# Fitting a nanobody to maleylacetoacetate isomerase

This site on maleylacetoacetate isomerase from Rhodospirillales mixes leucines and phenylalanines with lysines and acidic residues, across a helical surface and its neighboring loops. The chemical problem is to cover nonpolar groups without stripping water from polar ones that then find no partner.

Target sequence: MIKLYDFFNSGASYRTRIALNLKKLDYEQIPIHLTQDGGKQFSEEYSNINPQNYVPTLIDGNVQVIQSMAIMEYLEELYPEPRLLPGSIADRANIRALANIVACDIHPINNLRVRLFLENEMQVDKLKQKLWIENWIFSGFSAYEKAYNAGPKGKFSYGDSPTIADACLIPQMANARRNDCDLSNFTILQSIEYECNQLAPFSKALPDNQPK

Starting nanobody: QVQLVESGGGPVEAGGSLRLSCAASGRTDDIIAMAWFRQAPGKEREFLSVLQLKFNIASIADSVKGRFTMSRDPAKITVYLQMNGLKPEDTAVYYCAAVSRVLDGRGYPVGLDTDWGQGTQVTVSS

Here is the predicted structure of the unmutated complex.
Amino acid sequence: MIKLYDFFNSGASYRTRIALNLKKLDYEQIPIHLTQDGGKQFSEEYSNINPQNYVPTLIDGNVQVIQSMAIMEYLEELYPEPRLLPGSIADRANIRALANIVACDIHPINNLRVRLFLENEMQVDKLKQKLWIENWIFSGFSAYEKAYNAGPKGKFSYGDSPTIADACLIPQMANARRNDCDLSNFTILQSIEYECNQLAPFSKALPDNQPK
Amino acid sequence: QVQLVESGGGPVEAGGSLRLSCAASGRTDDIIAMAWFRQAPGKEREFLSVLQLKFNIASIADSVKGRFTMSRDPAKITVYLQMNGLKPEDTAVYYCAAVSRVLDGRGYPVGLDTDWGQGTQVTVSS
């Protein structure tokens, strides 16, 4: 039985739920609430499981994997069908590049831990915090649309089948909406979001559909 | 040294519309964002919208989403707040703000400053 240490509103956990659902894998969710009691991720028990104090963590028997990108690679190697990294070496490289626009260059610098540091340690006011959030989301989404246009196009981020790129993008778009970002000018991303959310693996992964 | 001049406020009946404008002058080359806030009597200043010039995308606060829109004159650093479906609770002083890069003596960015306009009164009668 696969176990997922998870928080419903974590973007990285949301990616992992999408990937597990696309692979048609059963898993047990073990909630780690990131804000109750100063953050359950900092408990001694969880610190021993994930040394970064982040979610998600995947447990598969004796195998323990941190980092949503590593988890998705692990799942792709162990359960290759349906493929989330399909095609040639070049196709898979381009899919990873799209995923990493989100995973490396948007999500980490807009994560809750960074925003709390800006607010509490750096004394950044709310207007400047908003500018920070938007700067990285809009820059990343603009680059994502340009990369889409340089690629095969299609219903999803890379062609006509969902990939790990879509698993990263959809949670980031949900995060942008929670931060009151207007996404109306990102028409390509909105089209991809619509297509993804018509699929049960994506809709079942929505934060609102998770145990609290 | 950015100067901000708001205009377009005044009395309006409930259900009516107003368009506020804010013209920036002075050292406008370093402005990275323009924003609208309001302050009702006895309340704290409330964020309404922000537009980062680099992206030309306006974000609107949930409290006024669907009724207020923010836009920009593409040729100038002038921003607008279109306010539709006005309600008595929208009565407030409306402020324009500009966020600018602060440069040191060598021209390197070292921070951000916010400049505020003097505000324009909007009064919505029932």

All structures and binding outcomes here are computed, and none has been tested experimentally. Numbering is sequential along each chain rather than by an antibody scheme, and every residue mentioned from 125 upward belongs to the target.

Initially, the nanobody's A33, A35, F37, V50 and V99 gather around target L127 and L131. In CDR2, the second binding loop, F55 and I57 cover target F138, while Q52 and S59 hydrogen-bond to E134. Each step modifies the best design so far and is compared with it.

## Step 1: N56H/I57L

N56H/I57L ranks worse than the start. Binder position 56 only grazes target N185 with either side chain. At 57, leucine keeps F138 and F186 but trades D182 for N185. Leucine and isoleucine differ in branching, so shape may matter here, although the histidine could also be responsible. Neither swap is kept.

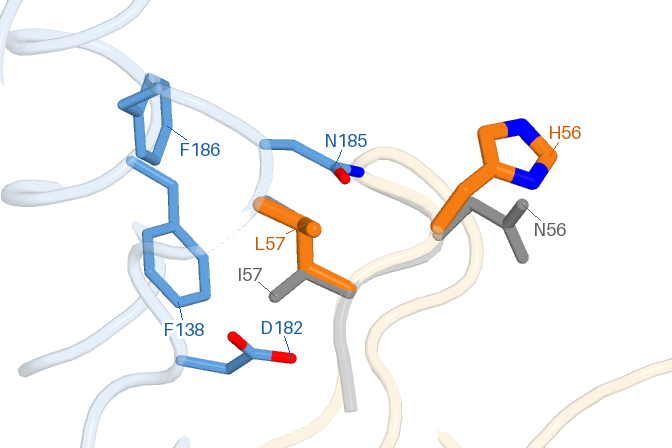
N56H/I57L near target F138, D182, N185 and F186, with old side chains gray, new ones orange and target residues blue. Here and below, any dashes link polar atoms that lie close in one sampled model; the text counts only contacts that most of the models share.

## Step 2: Q52N/A58Q

Q52N/A58Q is a better predicted binder. The shorter amide at binder position 52 keeps its hydrogen bond to target E134 and lets go of L131, while position 58 still only brushes D182.

Elsewhere, binder K54 and T114 gain hydrogen bonds to N135 and D125, respectively. Binder D62 replaces a close approach to the like-charged D180 with a backbone hydrogen bond. The gain may reflect this wider settling, and neither swap can take sole credit. Both carry forward.

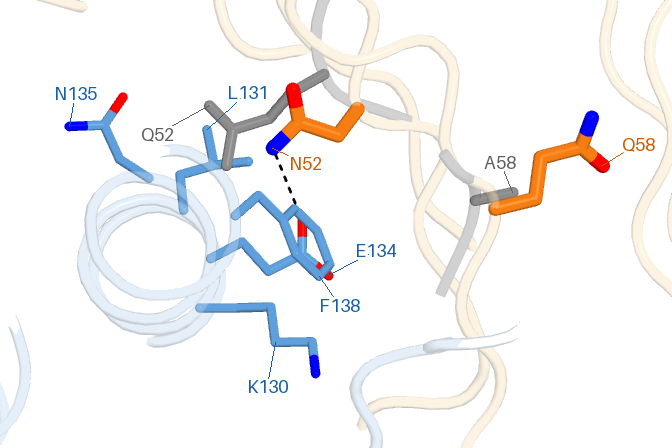
Q52N/A58Q with target K130, L131, E134, N135 and F138.

## Step 3: A35P/V99P

With A35P/V99P, the design ranks far worse. Binder P35 still meets target L127, but position 99, in CDR3, loses it and retains only L131. Hydrogen bonds from binder S59 to D182, D62 to D180 and L112 to K128 disappear. Proline restricts the backbone and lacks an amide hydrogen, so either swap could distort the binding surface.

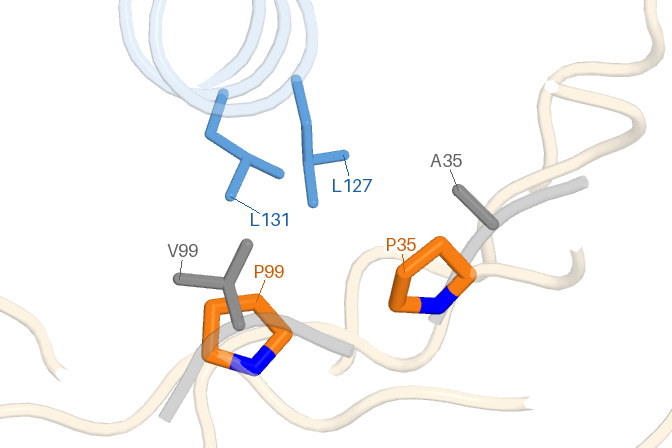
A35P/V99P beside target L127 and L131.

## Step 4: S59T

S59T leaves the ranking essentially unchanged. The binder's serine hydrogen-bonds to target E134 and the backbone of D182. Threonine keeps E134 but exchanges D182 for bonding and packing with K130, which binder F47 no longer covers. The preserved hydroxyl plausibly allows a roughly even trade. S59 stays.

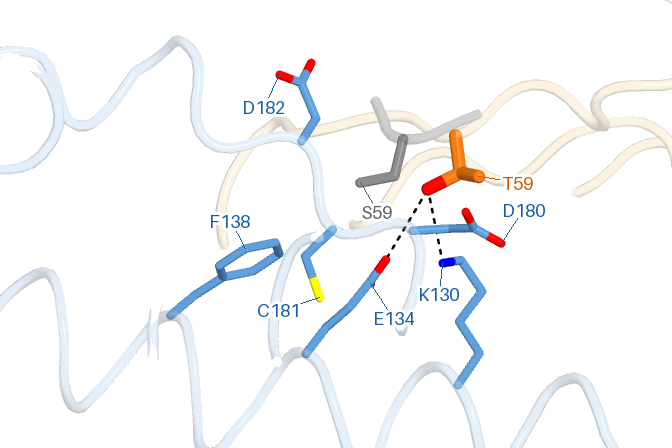
S59T among target K130, E134 and D180 to D182.

## Step 5: I32F/I57N

I32F/I57N makes a much poorer predicted binder. Binder F32 rests against target L131, which isoleucine scarcely reached, but N57 loses F186 and keeps only F138. Hydrogen bonds to target D125, D180 and D182 also go. Placing a polar amide against aromatic rings may cost more than the new packing returns, though the two swaps cannot be separated.

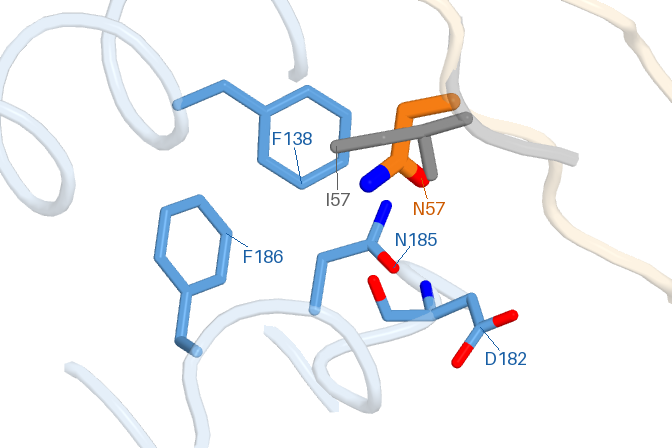
I57N facing target F138, D182, N185 and F186.

## Step 6: K54N/S59F

The pair K54N/S59F ranks worse. Binder position 54 loses its hydrogen bond to target N135. At 59, phenylalanine lies against K130 and D180 but cannot reproduce serine's bonds to E134 and the D182 backbone. A nonpolar ring seems a poor match for these charged surroundings, although either swap may contribute.

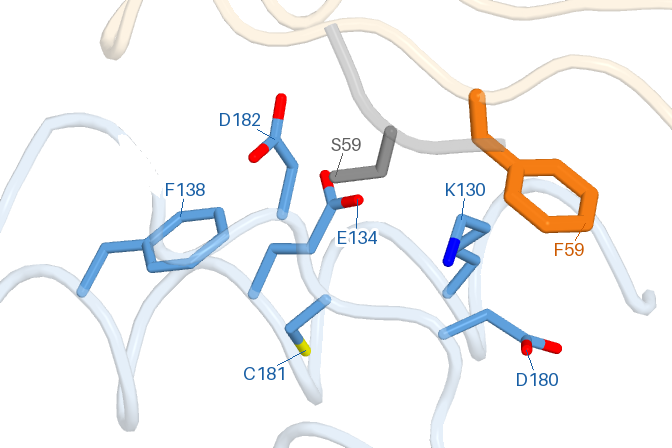
S59F near target K130, E134, D180 and D182.

## Step 7: I57W

I57W ranks about level with the best design so far. The binder's tryptophan keeps target F138 and reaches S139 in place of F186. New backbone hydrogen bonds join binder Q58 to D182 and S59 to E134, while N52 loses E134 and K54 loses N135. The aromatic patch apparently accommodates a larger hydrophobic group, with gains offsetting losses. I57 is retained.

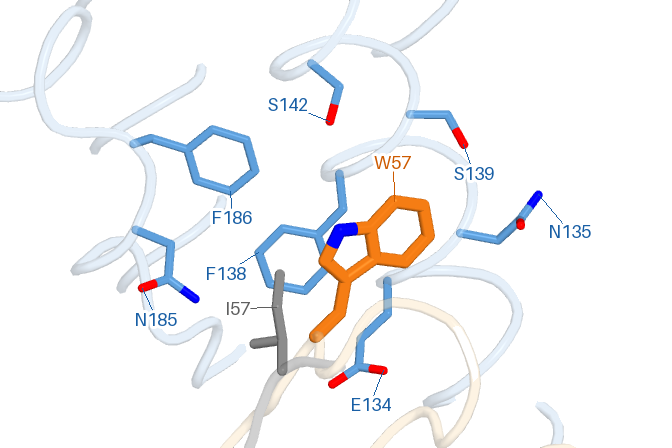
I57W with target E134, N135, F138, S139 and F186.

## Step 8: V50A/S59V

V50A/S59V ranks far worse. Beforehand, binder V50 leans on target K130 and S59 bonds to E134 and D182. The variant cannot be placed reliably on the target, so its contacts are unknown. Valine resembles the tolerated threonine in shape but has no hydroxyl, which suggests that hydrogen bonding matters at 59. Shrinking position 50 may hurt as well.

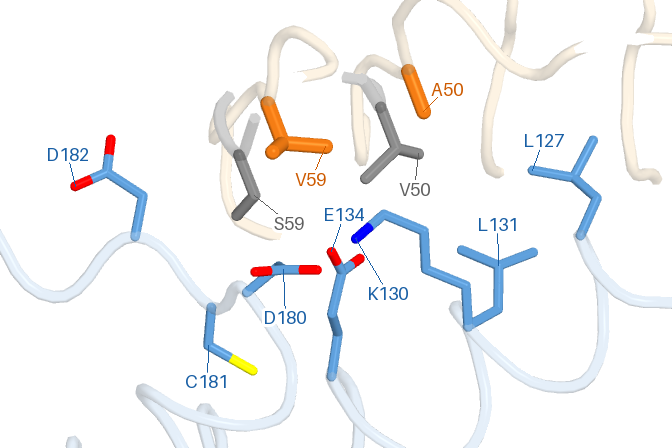
V50A/S59V and target L127, K130, E134 and D182.

## Step 9: V99L

V99L yields a better predicted binder. The binder's leucine keeps valine's contacts with target L127 and L131 and also reaches K128. Binder T114 now meets L127, and the framework engages target K126 through packing by F37 and a salt bridge from E44.

Because this swap comes alone, the improvement belongs to it. An extra carbon probably fills the space between the target's leucines and the hydrocarbon stem of K128 more completely. V99L joins Q52N/A58Q.

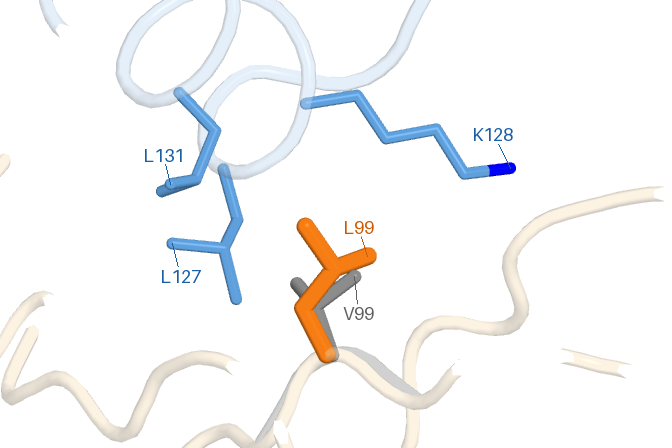
V99L against target L127, K128 and L131.

## Step 10: F55V/L112F

F55V/L112F is a far poorer predicted binder, with no dependable modeled arrangement. In the best design so far, binder F55 spreads over target N135, F138 and S139, and the backbone of L112 hydrogen-bonds to K128. Valine offers much less surface than a ring, and added bulk at 112 might displace that backbone. Either explanation remains an inference.

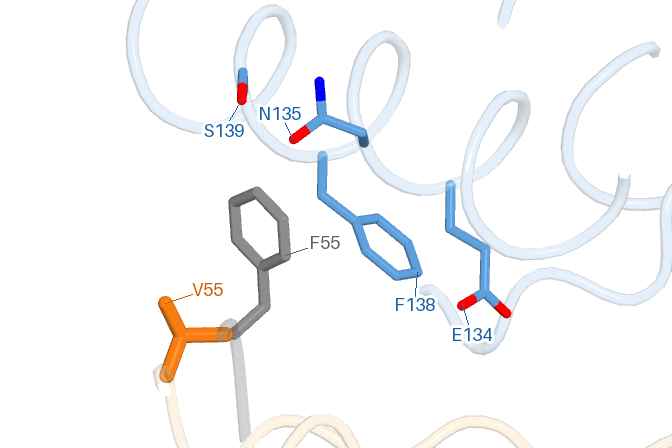
F55V near target E134, N135, F138 and S139.

## Step 11: K54E/Y108N

K54E/Y108N ranks better. Binder position 54 gives up its hydrogen bond to target N135, and position 108 has no lasting target contact before or after. The contacts therefore do not explain the gain. A more negative binder might suit the site's lysines, or CDR3 might change its conformational preferences, but neither swap is tested alone. Both are kept.

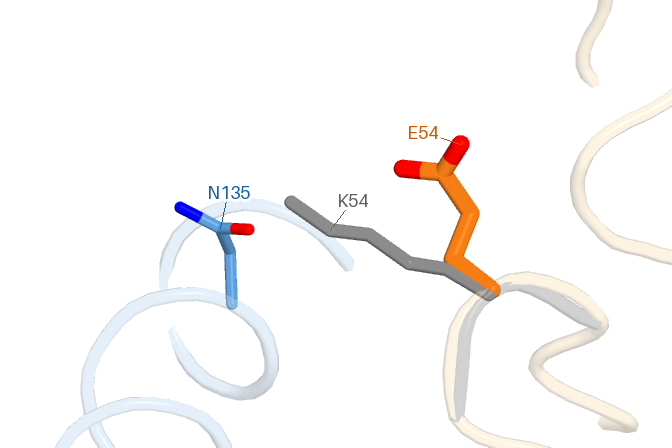
K54E beside target N135.

## Step 12: A33W/I57S

After A33W/I57S, the design ranks far worse. Binder A33 had been tucked against target L131, and I57 against F138 and F186, but the variant's placement is uncertain. Tryptophan may crowd a space suited to alanine. Serine, like asparagine earlier, would put a polar group where the aromatic patch seems to prefer hydrocarbon.

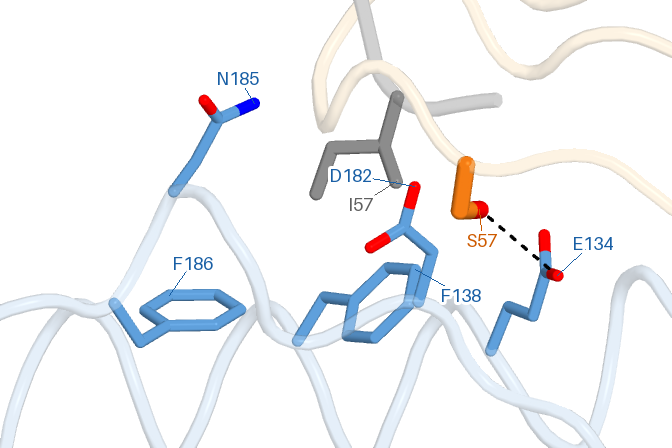
I57S with target F138, D182, N185 and F186.

## Step 13: S59H/A97Y

S59H/A97Y gives a much poorer predicted binder, and no trustworthy complex emerges. Binder S59 had fitted against target C181 while bonding to E134 and the D182 backbone, and A97 had only skimmed L127. Histidine can form hydrogen bonds, but probably not with serine's geometry. Both swaps put rings in place of small side chains, so crowding is plausible at either position.

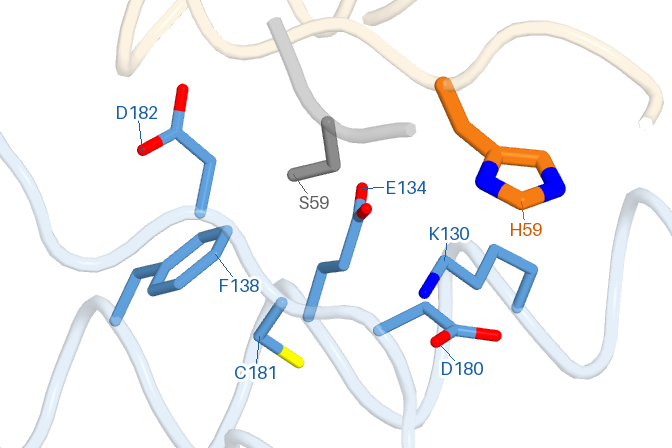
S59H among target K130, E134, C181 and D182.

## Step 14: L99F/L112F

L99F/L112F ranks far worse. Binder F99 touches the same target residues as leucine, namely L127, K128 and L131. F112 loses the backbone hydrogen bond to K128 and hardly reaches that residue. New packing by binder F47 on D180 and W116 on L127 does not compensate.

L112F also appears in step 10, which casts suspicion on it: a side-chain swap can disturb a bond made by the backbone. An oversized ring at 99 remains possible too.

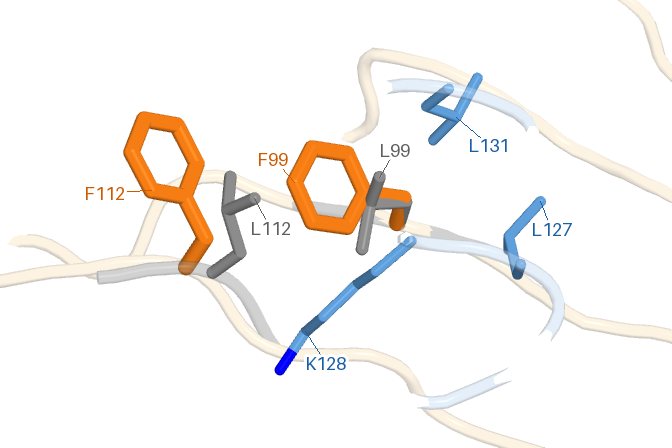
L99F/L112F beside target L127, K128 and L131.

## Step 15: Q58A

Q58A, which restores the starting residue, ranks worse. Either side chain makes only glancing contact with target D182, but with alanine, binder T114 stops packing against D125. This reversal isolates half of step 2 and shows that glutamine helps in the current design, probably indirectly through loop shape or the way the nanobody sits. Q58 stays.

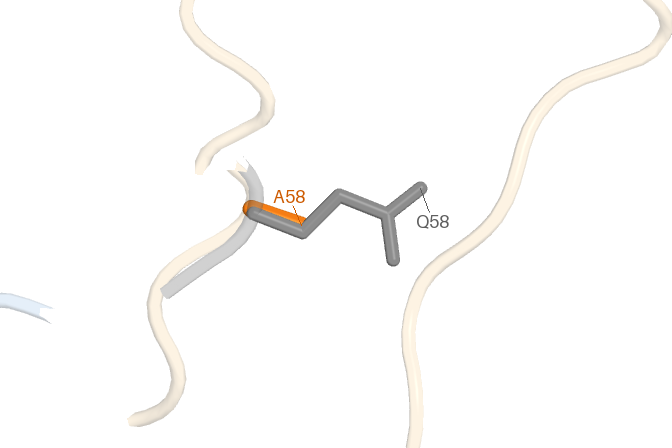
Q58A, with no target residue near enough to be drawn.

## Step 16: F55W/L112K

F55W/L112K is a far poorer predicted binder. Its position is too uncertain to show what becomes of binder F55's packing on target N135, F138 and S139, or of L112's bond to K128. Tryptophan may be too large at 55, and lysine at 112 could be repelled by K128.

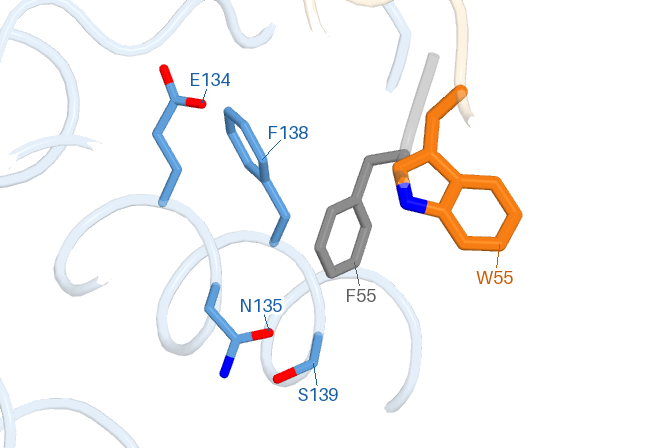
F55W laid onto the earlier design's pose, with target E134, N135, F138 and S139.

## The resulting design

The best design overall comes from step 11 and carries Q52N/K54E/A58Q/V99L/Y108N. It ranks far better than the start, and its interface is predicted with confidence.

Final sequence: QVQLVESGGGPVEAGGSLRLSCAASGRTDDIIAMAWFRQAPGKEREFLSVLNLEFNIQSIADSVKGRFTMSRDPAKITVYLQMNGLKPEDTAVYYCAALSRVLDGRGNPVGLDTDWGQGTQVTVSS

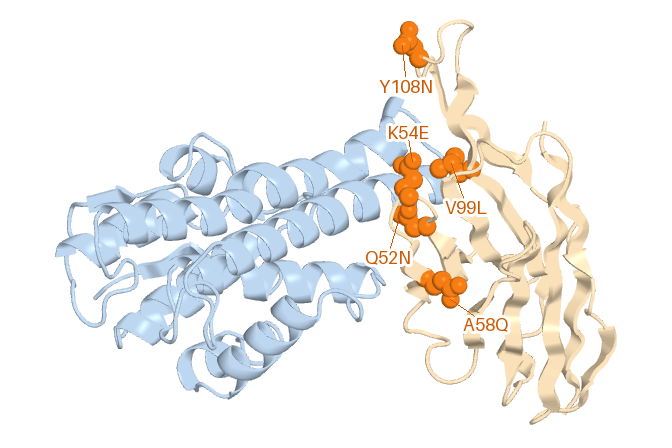
The whole final complex, with the target pale blue, the binder pale orange and side chains that differ from the start as orange spheres.

## What this target wants from a binder

The predictions favor closely fitted nonpolar groups on two patches. Target L127 and L131 take leucine at binder position 99, supported by small A33 and A35 and aromatic F37. The patch around target F138 takes F55 and a hydrophobic residue at 57, where isoleucine and tryptophan fare similarly.

The favored polar contacts come from a small hydroxyl side chain at 59 and a short amide at 52, both directed at target E134. Binder E44 pairs with K126, T114 with D125, and the backbones of D62 and L112 with D180 and K128. Q58 and the E54/N108 pair are also favored, despite little direct contact.

The predictions argue against prolines at 35 and 99, polar residues at 57, losing the hydroxyl at 59, rings at 33 and 97, and replacing F55 or L112. Each of these cautions rests on paired swaps, so the blame on any single position is provisional.